Antibody recognition of an anti-anti-sigma factor from Thiothrix eikelboomii

The surface that this antibody Fv covers on the Thiothrix eikelboomii anti-anti-sigma factor is formed by two helical stretches, their adjoining loops and a neighbouring strand. It mixes nonpolar side chains and small polar ones with an arginine and a lysine. All structures and binding outcomes described here come from computation, not measurement.

Target sequence: MSITENSIRISRQADHTVITLQGVLDQELSSNLVPLVSKVAPPIIFDLRQVSYVTAAGSRVILGYYQSFGVKPILRYANQNIIELLDLTGTLNYVSLAEDEPITTAN

Starting antibody: VH: EVQLQESGAELMKPGASVKISCKATGYTNTSYFMEWIKQRPGHSLEWIGEILLSNSETYYNEKVKGKVTFTADASSNTAYMQLSSLTSEDSAVYYCARYDFEFDYWGQGTTLTVSS VL: DIELTQSPATLSVTPGDSVSLSCRASQSVKKILHWYQQKSHESPRLLIKYASTLASGIPSRFSGSGSGTDFTLSINSVETEDFGVYFCQQFYSNRTTFGGGTKLDIK

Predicted structure:
């Protein structure tokens, strides 16, 4: 696991999209993430297995998806520090936490 | 400010190929999709497909399979669309576009005329 | 593909009139619908995003409403610069589609 190299990978499936993030979801990675996800249809999954930390900027991108699409993004493998930051920033109420749950069609 | 600048108008003969470019300026990030949209005279807008600038991953409208090829040069933040085996049905304005949550960015359009 | 049907095809009005333009989707797109204005030989201009949010720099005489399958663009007190063609666009699916357009003409 490389915690010093940020990256974004996208995987489009028939009924959902997975955004795999690596490193730190800081202001720089967040600014790269915004134009990528702004037209990605729900459901969207953020895979955070290789993410060590999320800053307030990263939290705002995740919240921004919900605010734009009206559908909660799904977070997979968020570590406890990430969950606590999302809670502190008020973003946790606007995501769905899932690691192994099947993807379902949502309203 | 982000701007998308497309290559100039093209007058082509049937059967030829053409390559249209779209360069993004005012923005150095390449982790975004460049969208391609066709508009025939008197018709609505038609989505052709998209390319992820950073790795050249492409997604095409099935209706254009075999007609259109997208490429990209991430180092120059430029996307390309090649149309092959041109017919009069390819005569249109071709737009590139990029979106974010706040704004749409559209190129000025490239007019392609295919005539014998 | 999700089909968008706009009506009427053409609407002839006098400056100062108020108008409403319809866009209907073949299946629900929730609120993931944009409205554009296009003048002859120009790129489309975003007016309304996510069904009802006024885009930056757009006059308040423009408004949007609706969700699901039935959407309306309203122009209060049409001005001479408002004449042109209006399109709706959905991107609720990864295959975006556009309506056929409504031409707003001077009477």
């Amino acid at each position: 696991m490389s915690i010093t190299e940020n990256s974004i990978r996208i995987s489009r499936q028939a009924d959902h999209t997975v955004i795999t993030l690596q490193g730190v979801l800081d202001q720089e990675l967040s600014s790269n993430l915004v134009p990528l996800v702004s037209k990605v249809a729900p459901p969207i999954i953020f895979d955070l297995r290789q993410v060590s930390y999320v800053t307030a900027a990263g939290s705002r991108v995740i919240l921004g998806y919900y605010q734009s699409f009206g559908v909660k993004p799904i977070l997979r493998y968020a570590n406890q520090n990430i969950i606590e930051l999302l809670d502190l920033t008020g973003t946790l109420n606007y995501v769905s936490l899932a690691e192994d749950e099947p993807i379902t069609t949502a309203n | 400010e982000v701007q998308l600048q497309e290559s100039g108008a093209e007058l082509m003969k049937p059967g030829a190929s053409v390559k249209i470019s779209c360069k993004a300026t005012g923005y150095t990030n390449t982790s975004y999709f460049m969208e391609w949209i066709k508009q025939r005279p008197g018709h609505s807008l038609e989505w052709i497909g998209e390319i992820l600038l950073s790795n050249s991953e492409t997604y095409y409208n099935e209706k254009v399979k075999g007609k259109v090829t997208f490429t990209a040069d991430a180092s120059s933040n430029t996307a390309y669309m090649q149309l092959s085996s041109l017919t009069s049905e390819d005569s249109a304005v071709y737009y590139c576009a990029r979106y974010d949550f706040e704004f749409d960015y559209w190129g000025q359009g490239t007019t392609l005329t295919v005539s014998s | 593909d999700i089909e968008l049907t706009q009506s009427p095809a053409t609407l002839s009005v006098t400056p100062g009139d108020s108008v409403s333009l319809s866009c209907r989707a073949s299946q629900s797109v929730k609120k993931i619908l944009h409205w554009y204005q296009q003048k002859s030989h120009e790129s489309p201009r975003l007016l309304i995003k996510y069904a009802s949010t006024l885009a930056s720099g757009i006059p308040s005489r423009f408004s949007g409403s609706g969700s699901g399958t039935d959407f309306t663009l309203s122009i209060n007190s049409v001005e001479t610069e408002d004449f042109g063609v209006y399109f709706c666009q959905q991107f609720y699916s990864n295959r975006t589609t556009f309506g056929g357009g409504t031409k707003l003409d001077i009477k």

Numbering runs sequentially along each chain, and residues not marked heavy or light belong to the target. Initially, heavy F101 lies across both helices, touching V34, V37, S38, G64, Y65 and S68. Heavy E50 forms a salt bridge with R12, while light N94 rests against R12 and hydrogen bonds to the A41 backbone. Each mutant is compared with the parent sequence, meaning the best design up to that point.

1. Changing F to W at heavy position 101 is predicted to be neutral. The larger ring keeps V34, S38 and G64 and reaches V61, but gives up V37, Y65 and S68. Gains and losses may cancel, and the parent sequence stands.

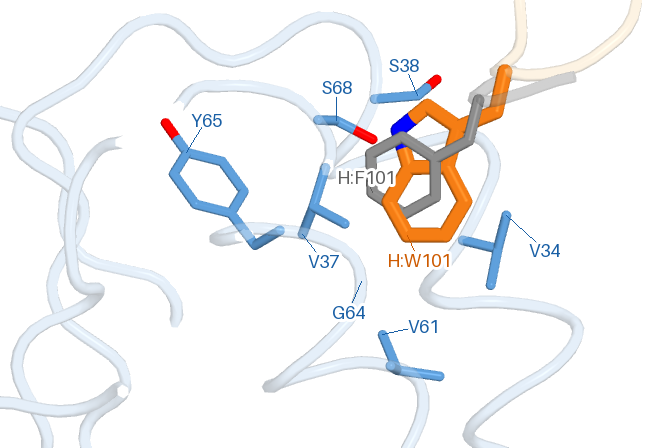
Heavy F to W at position 101, with the old side chain gray, the new one orange and target residues, including V34, V61 and Y65, blue. The close-ups each come from a single predicted structure, whose polar contacts are dashed; some don't hold up in repeat predictions, and the text doesn't count them.

2. With F to W at heavy position 101 and N to M at light position 94, predicted affinity is much lower. The mutant cannot be placed reliably on the target. Since the tryptophan alone is neutral, suspicion falls on methionine, which cannot reproduce the amide's hydrogen bond to A41.

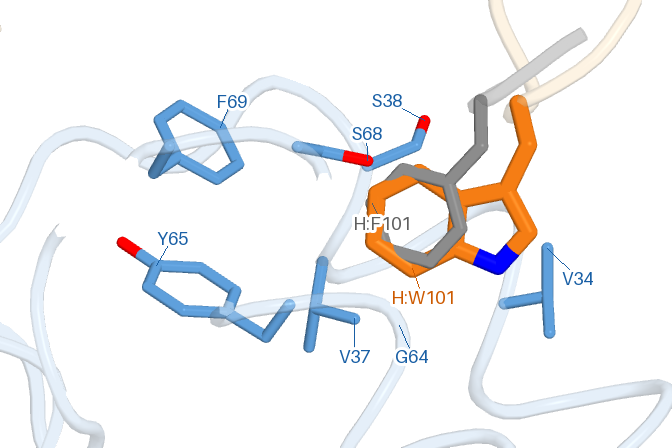
Heavy F to W at position 101, beside target V34, S38, Y65 and F69.

3. Pairing Y to F at light position 50 with N to Y at light position 94 is predicted to weaken binding greatly. One mutation removes a hydroxyl near S68, and the other puts a bulky ring where the amide meets R12 and A41. No dependable model of the complex emerges, and their effects cannot be separated.

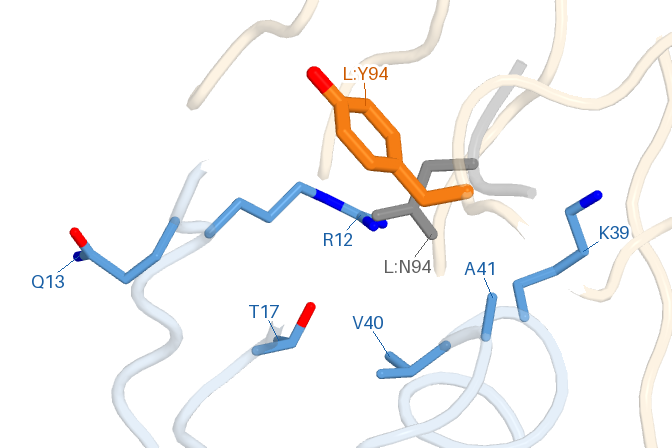
Light N to Y at position 94, near target R12, K39 and A41.

4. The mutation F to E at heavy position 101 is predicted to be strongly deleterious. Its new contacts are uncertain, but replacing a ring against V34, V37 and Y65 with a carboxylate probably sacrifices packing and puts a charge where water is scarce.

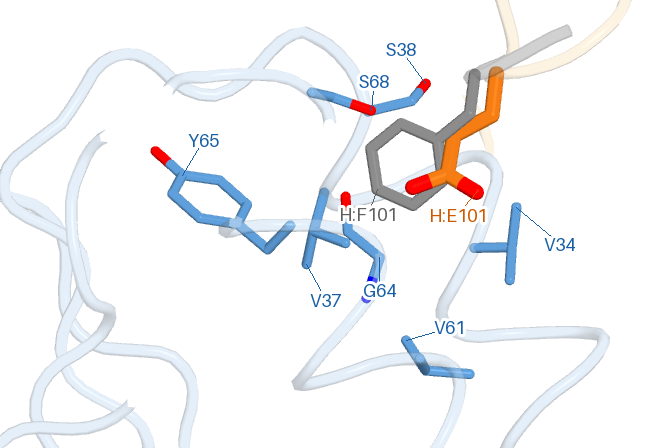
Heavy F to E at position 101, overlaid on the parent's pose with target V34, V37 and Y65.

5. Predicted affinity is lower for Y to F at heavy position 59. The tyrosine lies against R12, and only its hydroxyl is removed. With no reliable placement for the mutant, the contacts do not explain the loss.

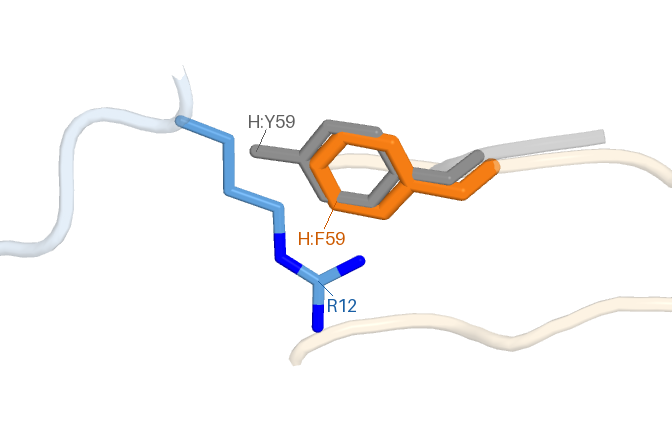
Heavy Y to F at position 59, next to target R12.

6. Mutating F to P at light position 91 is predicted to weaken binding sharply. In the parent, this CDR-L3 ring touches K39 and F69. Proline offers less surface and may distort the loop, although the mutant's bound arrangement is unresolved.

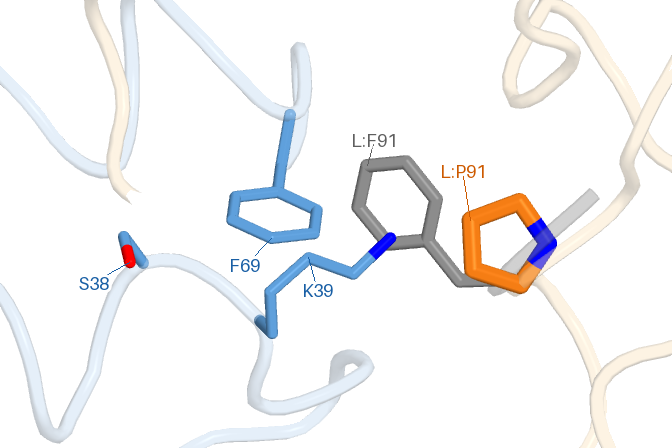
Light F to P at position 91, superimposed on the parent's pose with target S38, K39 and F69.

7. For Y to W at light position 50, predicted affinity is far lower. The tyrosine sits against S68, where a broader indole may not fit. The mutant complex is too uncertain to confirm this.

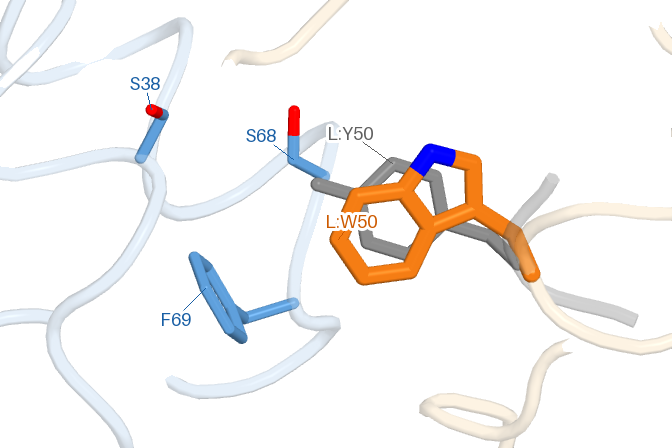
Light Y to W at position 50, with target S38, S68 and F69.

8. On its own, N to L at light position 94 is predicted to be highly deleterious. Leucine is close to asparagine in size but lacks its polar amide. No trustworthy structure results, yet the comparison suggests that hydrogen bonding to A41 matters more than filling space.

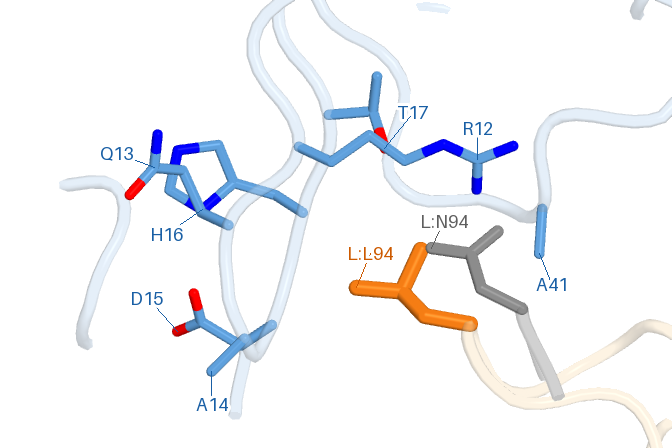
Light N to L at position 94, near target R12, Q13 and A41.

9. The mutation S to W at heavy position 31 is predicted to strengthen binding greatly. Serine only grazes N32, P35 and L36, whereas tryptophan lies against I8, N32 and L36, and its backbone hydrogen bonds to that of L36. The indole plausibly covers nonpolar surface that serine leaves exposed. Heavy Y32 loses its packing with P35, but heavy L52 reaches L36, heavy F101 reaches F69, and heavy N29 hydrogen bonds to the backbone of target S31. This mutant becomes the parent sequence.

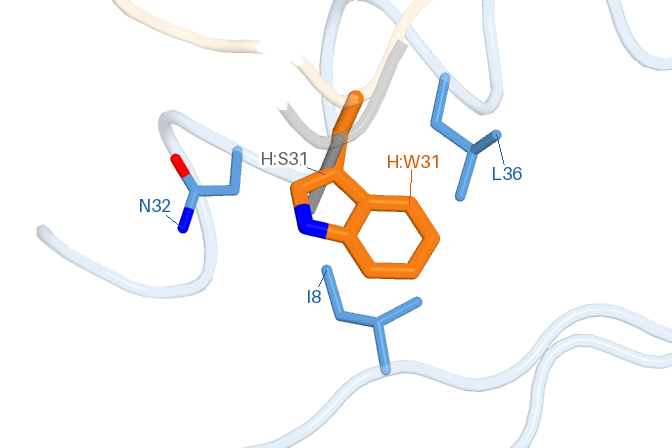
Heavy S to W at position 31, with target I8, N32 and L36.

10. Together, Y to R at heavy position 27 and Y to F at heavy position 59 lower predicted affinity. The arginine stays peripheral, like the tyrosine before it, and the phenylalanine still touches R12. The cost may be indirect, since heavy N29 loses its bond to target S31 and heavy L52 leaves L36. Neither mutation is kept.

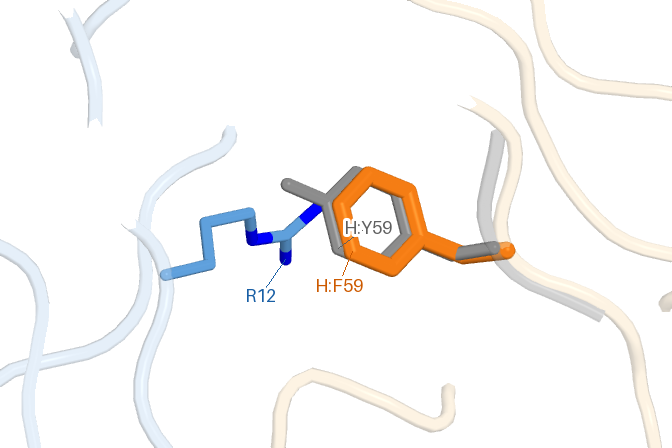
Heavy Y to F at position 59, alongside target R12.

11. In the current parent sequence, F to W at heavy position 101 is predicted to be beneficial. The indole retains V34, V37, S38, G64, Y65 and S68 and adds a hydrogen bond to S68, which a phenyl ring cannot make. Heavy N29 also gains a hydrogen bond to N32. These gains apparently outweigh losses that include the ring's contact with F69 and a backbone hydrogen bond to S38. The same mutation is neutral in mutant 1, so its value seems to depend on heavy W31. It is carried forward.

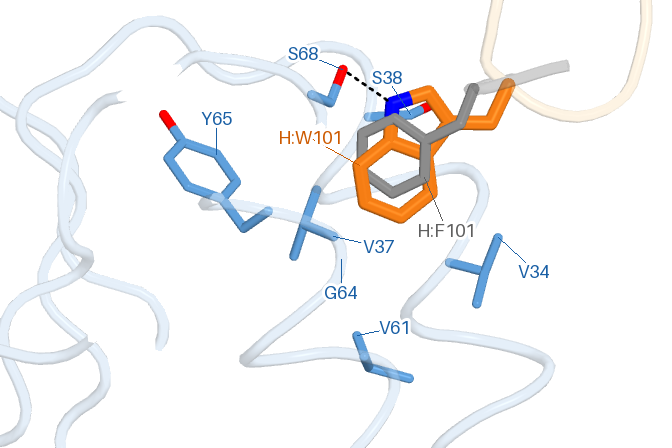
Heavy F to W at position 101, among target V34, V37, Y65 and S68.

12. Combining Y to I at heavy position 32 with I to L at light position 32 is predicted to weaken binding severely. Both sites gain contact, heavy I32 with P35 and light L32 with P42 and F69. However, heavy W31 loses its packing with L36, heavy W101 its bond to S68, and light F91 its contact with K39. Local gains may thus displace more valuable interactions, and the pair is dropped.

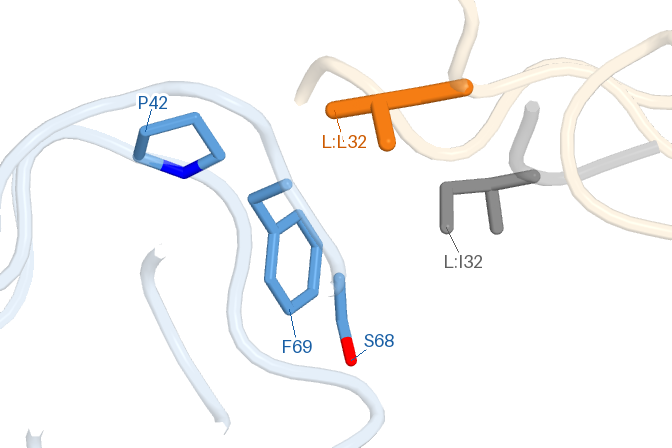
Light I to L at position 32, with target P42, S68 and F69.

13. Predicted affinity is higher with Y to L at heavy position 59 and K to N at light position 30. The lysine merely brushes F69, G70 and V71, while the shorter asparagine hydrogen bonds to the S68 backbone and rests on F69. The leucine largely withdraws from R12. Hydrogen bonds involving backbone also appear between light Y92 and F69 and between heavy Y99 and K39, and the bond from heavy N29 shifts to the N32 backbone. This network may explain the gain, but neither mutation is tested alone. Both enter the parent sequence.

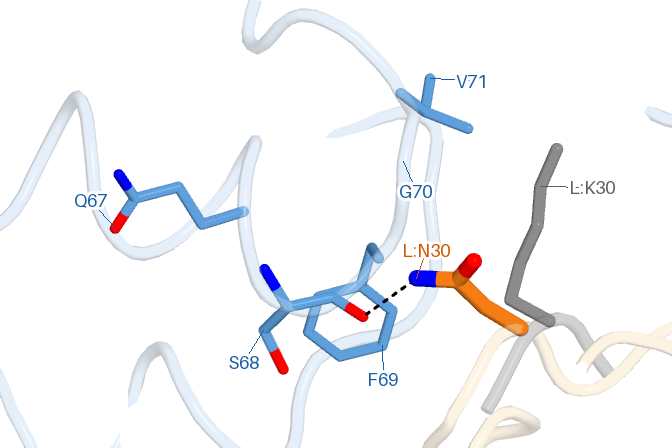
Light K to N at position 30, beside target S68, F69, G70 and V71.

14. Changing N to Q at light position 94 is predicted to be deleterious. The parent's asparagine now hydrogen bonds to both R12 and the A41 backbone. Glutamine bonds to the Q13 backbone instead, suggesting that an extra methylene carries the amide past its original partners.

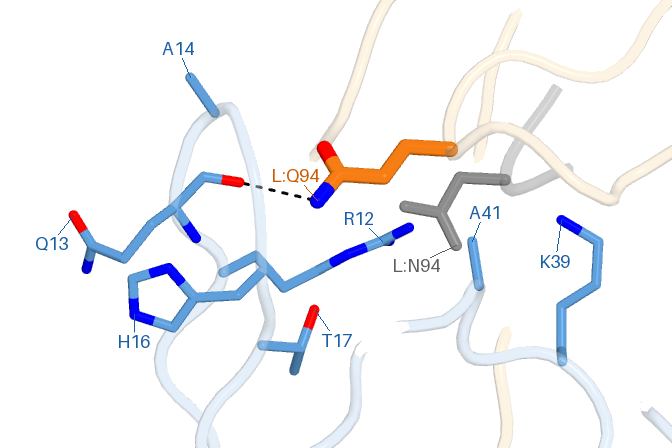
Light N to Q at position 94, near target R12, Q13 and A41.

15. With E to Y at heavy position 35, predicted affinity is much lower. The glutamate forms a salt bridge with K39, which tyrosine hardly contacts. Heavy F33 and heavy Y99 also lose interactions with that lysine, so the charge pair probably helps to hold it in place.

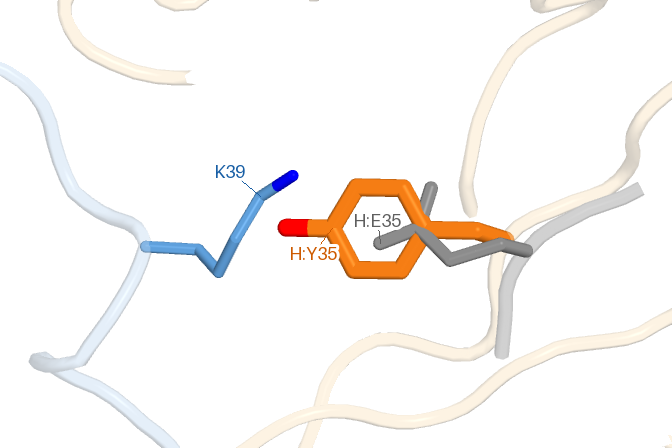
Heavy E to Y at position 35, next to target K39.

16. The mutation N to E at light position 94 is predicted to weaken binding greatly. Glutamate makes a salt bridge with R12 but loses the bond to A41, and heavy W101 loses its bond to S68. A carboxylate cannot donate hydrogen bonds as an amide does, and complementary charge appears not to compensate.

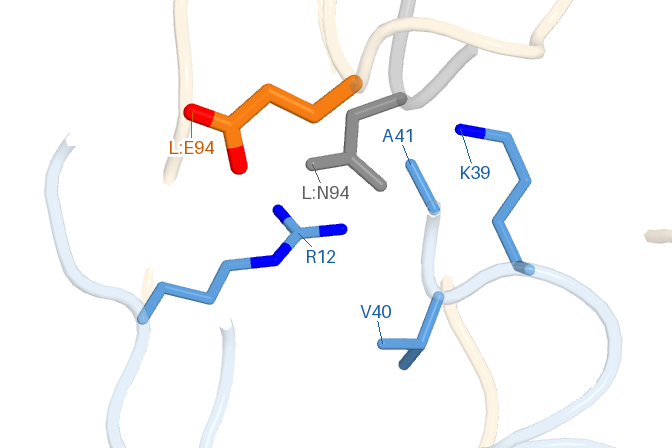
Light N to E at position 94, with target R12, K39, V40 and A41.

The best design is mutant 13, whose predicted affinity is far higher than that of the starting antibody and whose interface is modelled with confidence. It carries S to W at heavy position 31, Y to L at heavy position 59, F to W at heavy position 101 and K to N at light position 30.

Final antibody: VH: EVQLQESGAELMKPGASVKISCKATGYTNTWYFMEWIKQRPGHSLEWIGEILLSNSETLYNEKVKGKVTFTADASSNTAYMQLSSLTSEDSAVYYCARYDWEFDYWGQGTTLTVSS VL: DIELTQSPATLSVTPGDSVSLSCRASQSVNKILHWYQQKSHESPRLLIKYASTLASGIPSRFSGSGSGTDFTLSINSVETEDFGVYFCQQFYSNRTTFGGGTKLDIK

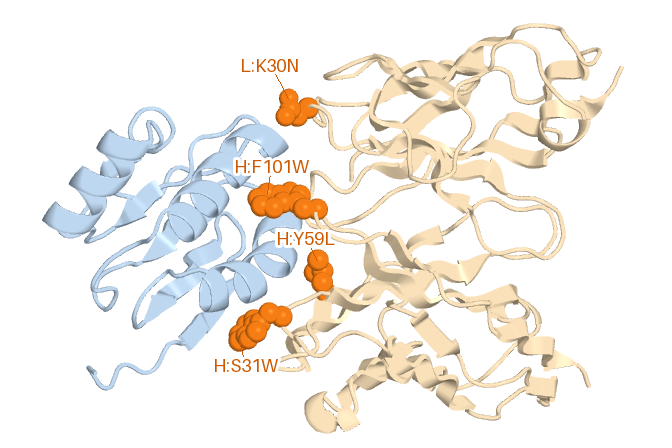
The whole final complex, with the target pale blue, the antibody pale orange and side chains that differ from the start as orange spheres.

Against this target, the predictions favor large aromatic side chains at two sites: tryptophan at heavy position 31, over I8 and L36, and, in its company, tryptophan at heavy position 101, spanning the helices and bonding to S68. They favor glutamate at heavy position 35 opposite K39, with heavy E50 modelled as pairing with both R12 and K39. At light position 94 they prefer asparagine to every alternative tried, apparently for its short amide, and they support keeping light F91 and light Y50. Asparagine at light position 30 and leucine at heavy position 59 are favored as a pair.

The predictions argue against an acid at heavy position 101, phenylalanine at heavy position 59, proline at light position 91 and tryptophan at light position 50. They also disfavor extra packing or a new salt bridge that comes at the expense of the tryptophans' contacts or the interactions around K39 and A41.